Biochemist: An arginine sits amid the largely helical site on our target, the uncharacterized Escherichia coli protein YfcL, and the light chain of our antibody Fv rests against it.

The target is: MIAEFESRILALIDGMVDHASDDELFASGYLRGHLTLAIAELESGDDHSAQAVHTTVSQSLEKAIGAGELSPRDQALVTDMWENLFQQASQQ

The starting Fv is: VH: QITLKESGPTLVKPTQTLTLTCTFSGFSDPRAGVWGSWIRQPPGKALEWLALIIGGRPTFNNPSLKSRLTVTKDTSKNQVVLTMTNMDPVDTATYYCARLSYFFVLDYWGQGTLVTVSS VL: DIQMTQSPSSLSTSVGDRVTITCRASQGIRSYLAWYQQKPGKAPKLLIYEASKLQSGVASRFSGSGSGTDFTFTISSLQPEDVATYFCQQYYSLPFTFGQGTKLEIK

Structural biologist: That is target Arg32. Numbering is sequential along each chain, and residues not marked heavy-chain or light-chain are the target's. Every structure and binding outcome here is computed, not measured.

Biochemist: Heavy-chain Phe104 lies against Arg32, Gly33 and Thr36. Is F104W bad news for binding?

Structural biologist: No, predicted binding rises sharply, and this mutant becomes the parent. Tryptophan keeps Arg32 and Gly33 and hydrogen-bonds to the Gly29 backbone. Its ring NH, which phenylalanine lacks, probably anchors the loop.

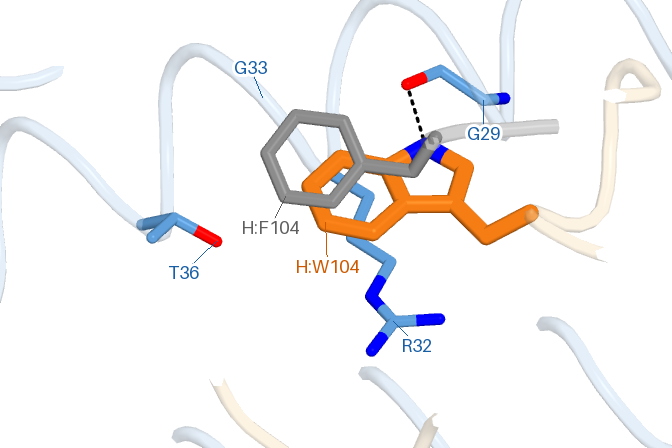
Heavy-chain F104W by Gly29, Arg32 and Gly33, with the old side chain gray, the new orange and target residues blue. Dashes in these pictures mark polar contacts in a single prediction; a bond that most other predictions lack is treated as absent in the text.

Biochemist: Heavy-chain Trp35 covers Phe26, Gly29 and Tyr30. If we make W35F, do we lose affinity?

Structural biologist: Yes, predicted affinity falls. Phenylalanine reaches the same residues, though its smaller ring may cover them less snugly.

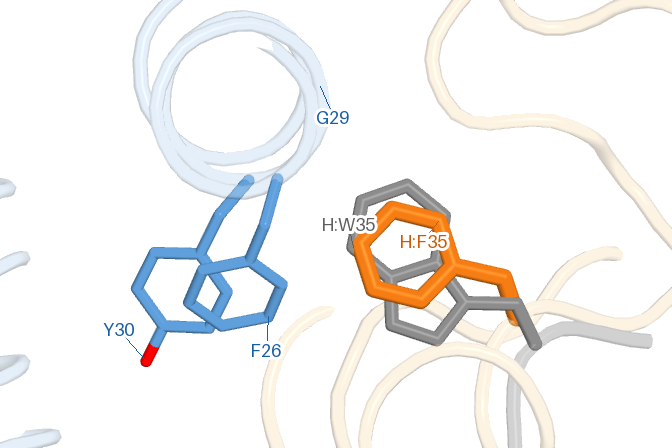
Heavy-chain W35F by Phe26, Gly29 and Tyr30.

Biochemist: Heavy-chain Gly56 grazes Glu69, and heavy-chain Tyr102 rests on Leu25 and Phe26. After G56N and Y102F together with W35F, how well does it bind?

Structural biologist: Probably less well, the predictions suggest. Both rings keep their partners. The asparagine's backbone bonds to Glu69, but heavy-chain Arg57 loses its backbone bond and salt bridge there. W35F may be the burden again.

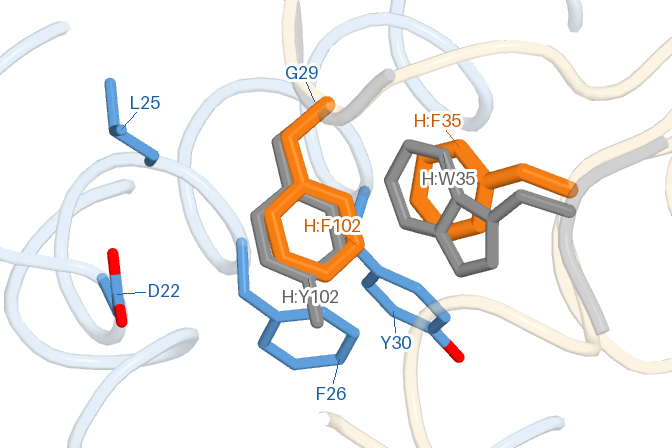
Heavy-chain Y102F and W35F by Leu25, Phe26 and Tyr30.

Biochemist: Heavy-chain Val105 has no consistent partner. Does V105Y, combined with heavy-chain G56D and Y102F, lose or gain affinity?

Structural biologist: It loses heavily in the prediction, and no reliable pose emerges. Aspartate near Glu69 could be repelled, or tyrosine could crowd the loop, but neither cause is isolated.

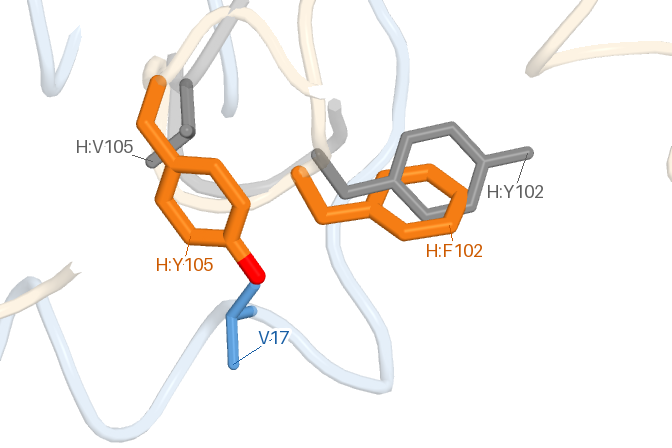
Heavy-chain Y102F and V105Y near Val17, with the old binder laid onto the new pose.

Biochemist: Heavy-chain Gly55 just brushes Tyr30. Is G55Y likely to be harmful?

Structural biologist: No, it is predicted to be neutral, so the parent stays. Tyrosine leans on Glu69 while heavy-chain Arg57 loses its salt bridge there, perhaps an even trade.

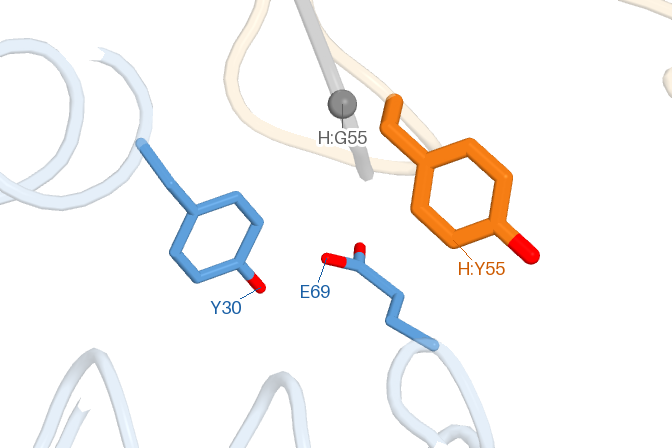
Heavy-chain G55Y by Tyr30 and Glu69.

Biochemist: Light-chain Tyr32 contacts Leu10, Asp14 and Arg32, and bonds to the Leu10 backbone. Is Y32N bad news?

Structural biologist: No, modelled binding holds steady. Asparagine hydrogen-bonds to Asp14, which may offset losing the ring.

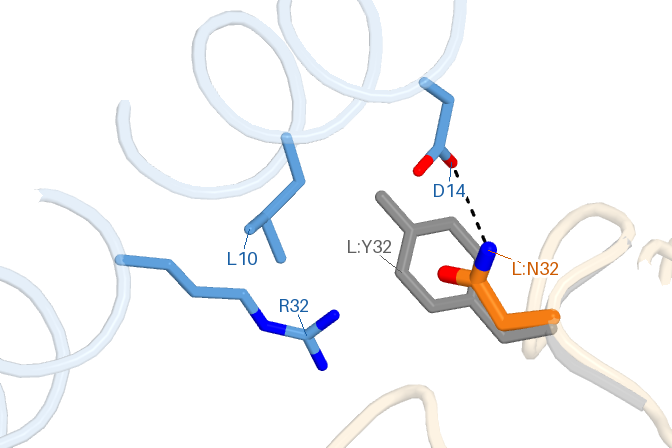
Light-chain Y32N by Leu10, Asp14 and Arg32.

Biochemist: Heavy-chain Arg57 bonds to the Lys63 backbone and pairs with Glu69. If we make R57A with heavy-chain W35F and Y102F, do we lose affinity?

Structural biologist: No, predicted affinity is kept. Alanine retains a backbone bond to Glu69, suggesting the long side chain is dispensable. The contacts don't explain why W35F is tolerated here.

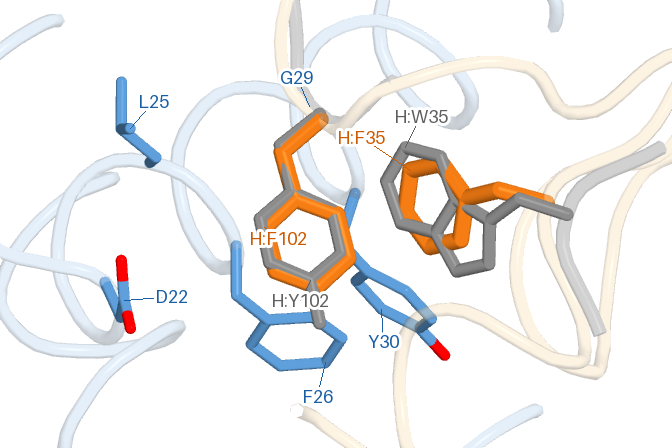
Heavy-chain Y102F and W35F by Leu25, Phe26 and Tyr30.

Biochemist: Heavy-chain Pro58 touches Leu37. After P58L with heavy-chain G56N and Y102F, how well does it bind?

Structural biologist: Better, by prediction, and all three edits enter the parent. Leucine spans Gly33, His34 and Leu37, asparagine engages Glu69, and phenylalanine keeps Leu25 and Phe26. Leucine's broader nonpolar contact is a plausible reason, though no mutant isolates it.

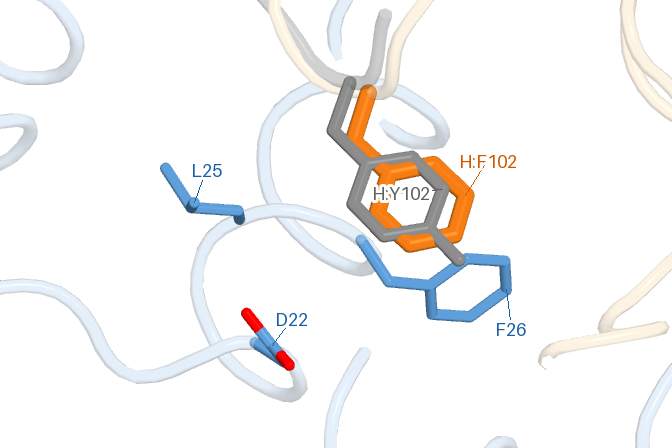
Heavy-chain Y102F by Asp22, Leu25 and Phe26.

Biochemist: Light-chain Leu94 hardly reaches Thr36. Does L94P lose or gain affinity?

Structural biologist: It loses predicted affinity, although proline settles against Thr36. Hydrogen bonds to Ser7 and Leu10 disappear, so the rigid residue may shift the neighboring loops.

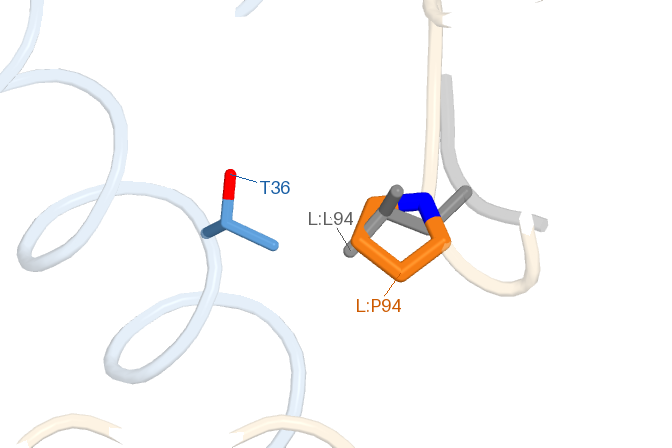
Light-chain L94P by Thr36.

Biochemist: Heavy-chain Ala32 touches Phe26, and heavy-chain Arg57 now only skims the Glu69 region. Light-chain Tyr92 lies on Leu10 and bonds to Ser7 and Arg32. Are A32V, R57F and Y92W together likely to be harmful?

Structural biologist: No, they are predicted to be neutral. Valine adds Glu69, phenylalanine meets Ala67 and Glu69, and tryptophan swaps the Ser7 bond for packing. Extra contact here apparently buys little.

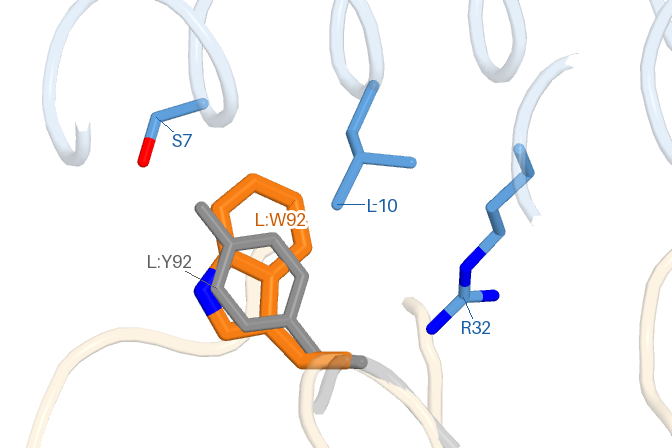
Light-chain Y92W by Ser7, Leu10 and Arg32.

Biochemist: Heavy-chain Phe102 covers Leu25 and Phe26, while heavy-chain Trp104 holds Gly29, Arg32 and Gly33. Is F102I with W104Q bad news?

Structural biologist: Yes, predicted binding suffers badly, and the Fv has no trustworthy placement. Removing both rings probably strips out the interface's core, though their shares can't be separated.

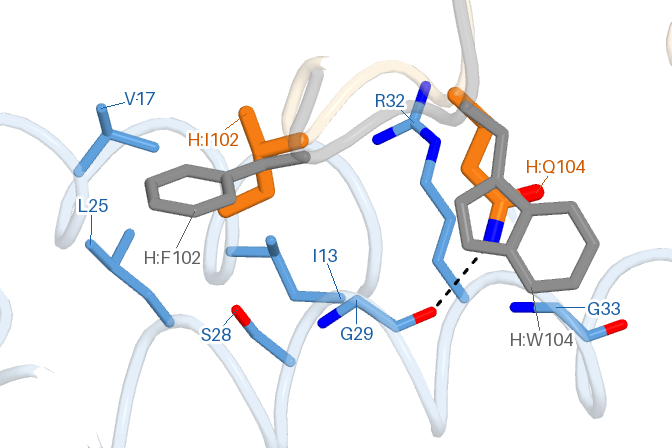
Heavy-chain F102I and W104Q near Leu25, Gly29 and Arg32, with the old binder laid onto the new pose.

Biochemist: Light-chain Arg30 touches Ala11 and forms a salt bridge with Asp14. If we make R30S with light-chain Y92K and heavy-chain W35F, do we lose affinity?

Structural biologist: No, computed affinity is kept. Serine lets go of the target, while lysine and phenylalanine preserve the old contacts. A new backbone bond between heavy-chain Phe102 and Gly29 may compensate.

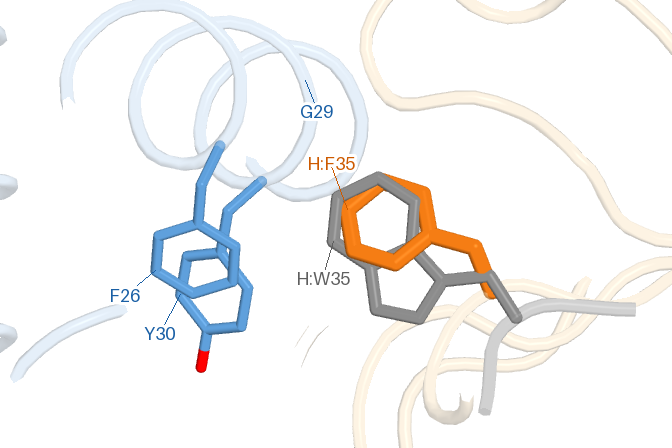
Heavy-chain W35F by Phe26, Gly29 and Tyr30.

Biochemist: And how well does it bind after light-chain Y92K alone, replacing the tyrosine at Ser7, Leu10 and Arg32?

Structural biologist: About as well as before, by prediction. Lysine keeps only its backbone bond to Arg32, which presumably needs no particular side chain.

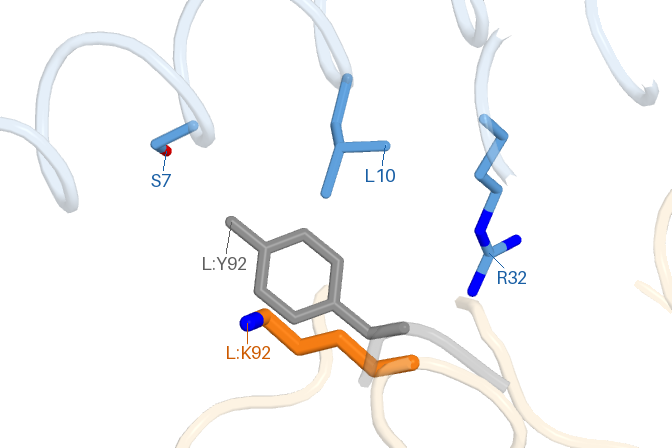
Light-chain Y92K by Ser7, Leu10 and Arg32.

Biochemist: Heavy-chain Arg31 pairs with Asp23 and Asp74 and rests on Phe26, close to the like charge of Arg73. Does R31Y lose or gain affinity?

Structural biologist: It probably loses, according to the modelling. Tyrosine contacts Asp22 and Phe26 and hydrogen-bonds to Asp23, but a neutral ring seems a poor substitute for those salt bridges.

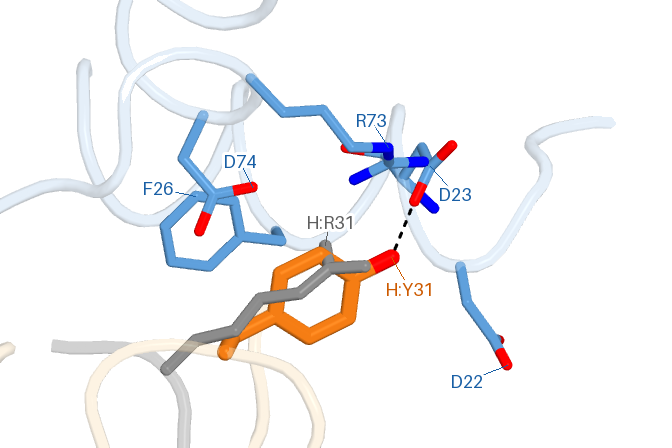
Heavy-chain R31Y by Asp23, Phe26, Arg73 and Asp74.

Biochemist: Heavy-chain Phe103 sits on Leu25. Is F103L, together with light-chain L94P beside Thr36, likely to be harmful?

Structural biologist: No, the pair is predicted to be beneficial, and both join the parent. Leucine meets Val17 instead, while proline scarcely reaches Thr36. Since L94P alone hurt the same parent, the credit likely goes to F103L, perhaps for a better nonpolar fit.

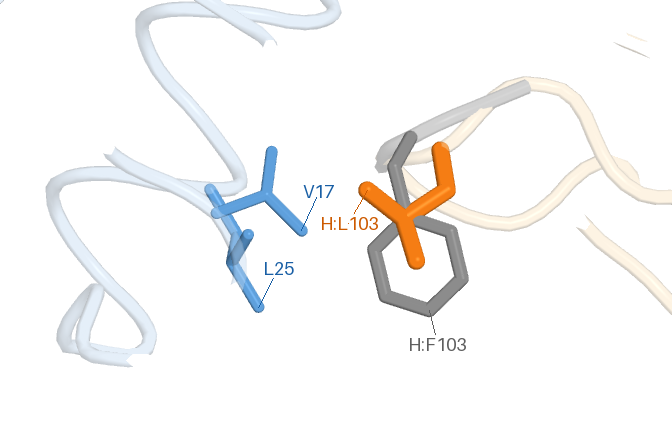
Heavy-chain F103L by Val17 and Leu25.

Biochemist: Heavy-chain Leu58 spans Gly33, His34 and Leu37, and light-chain Tyr32 contacts Leu10, Asp14 and Arg32. Is L58Y with Y32W bad news?

Structural biologist: Yes, modelled binding suffers. Tyrosine bonds to Glu69 but leaves Gly33, tryptophan adds Ile13, and heavy-chain Ile54 parts from Tyr30. Either larger ring might disturb the fit.

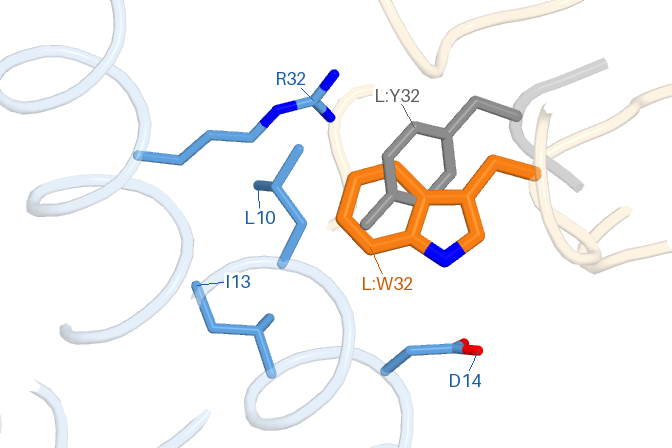
Light-chain Y32W by Leu10, Ile13, Asp14 and Arg32.

Biochemist: Heavy-chain Asn56 touches Glu69, while light-chain Arg30 lies on Leu10 and Ala11 and pairs with Asp14. If we make N56R and R30F, do we lose affinity?

Structural biologist: No, expected affinity is about the same. The new arginine bonds to the Ala67 and Gly68 backbones, and phenylalanine covers Ala11 and Asp14, possibly balancing the lost salt bridge.

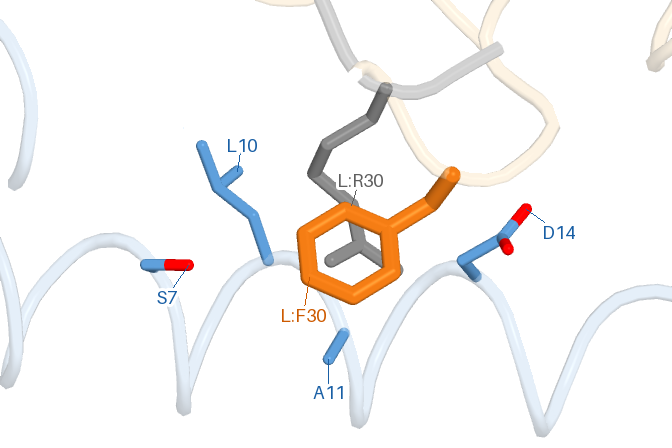
Light-chain R30F by Leu10, Ala11 and Asp14.

Biochemist: Heavy-chain Val34 makes no lasting target contact. After V34K, how well does it bind?

Structural biologist: About as well, in the prediction, probably because lysine doesn't engage the target either.

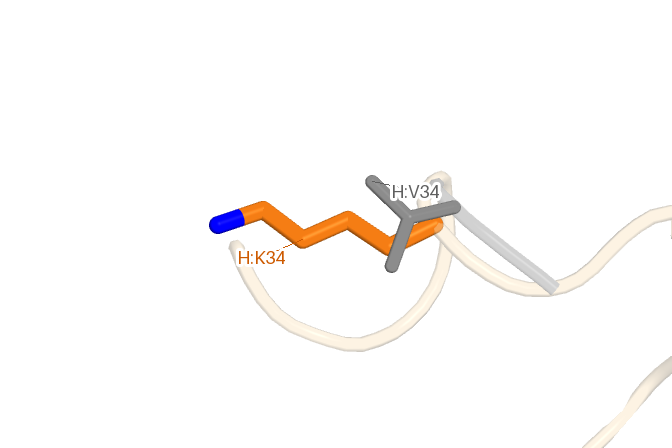
Heavy-chain V34K, with no target residue close enough to draw.

Biochemist: Which mutant comes out best overall?

Structural biologist: The one carrying heavy-chain G56N, P58L, Y102F, F103L and F104W with light-chain L94P. It is predicted to bind far better than the start, with a confidently modelled interface.

Its sequence is: VH: QITLKESGPTLVKPTQTLTLTCTFSGFSDPRAGVWGSWIRQPPGKALEWLALIIGNRLTFNNPSLKSRLTVTKDTSKNQVVLTMTNMDPVDTATYYCARLSFLWVLDYWGQGTLVTVSS VL: DIQMTQSPSSLSTSVGDRVTITCRASQGIRSYLAWYQQKPGKAPKLLIYEASKLQSGVASRFSGSGSGTDFTFTISSLQPEDVATYFCQQYYSPPFTFGQGTKLEIK

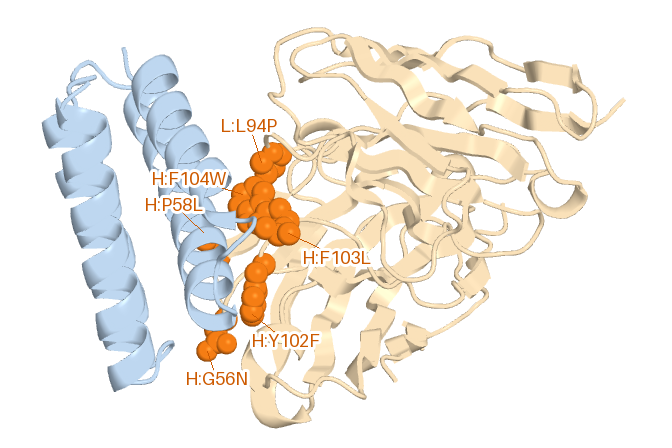
The whole final complex, target pale blue and binder pale orange, with side chains that differ from the start as orange spheres.

Biochemist: So what does this target want from a binder?

Structural biologist: The predictions favor nonpolar cover from Leu25 to Leu37, where glycines leave the helix backbone accessible. The clearest preference is heavy-chain Trp104, a broad ring that also donates a hydrogen bond to Gly29. Around it they favor heavy-chain Trp35, an aromatic at heavy-chain 102, and leucines at heavy-chain 103 and, less certainly, 58. Heavy-chain Arg31 is probably worth keeping opposite Asp23 and Asp74.

Light-chain 92 holds Arg32 through its backbone and accepts varied side chains, as do light-chain 30 and heavy-chain 57. The predictions argue against removing the rings at heavy-chain 102 and 104 together, combining heavy-chain G56D with V105Y, enlarging heavy-chain 58 and light-chain 32 together, or placing proline at light-chain 94 on its own.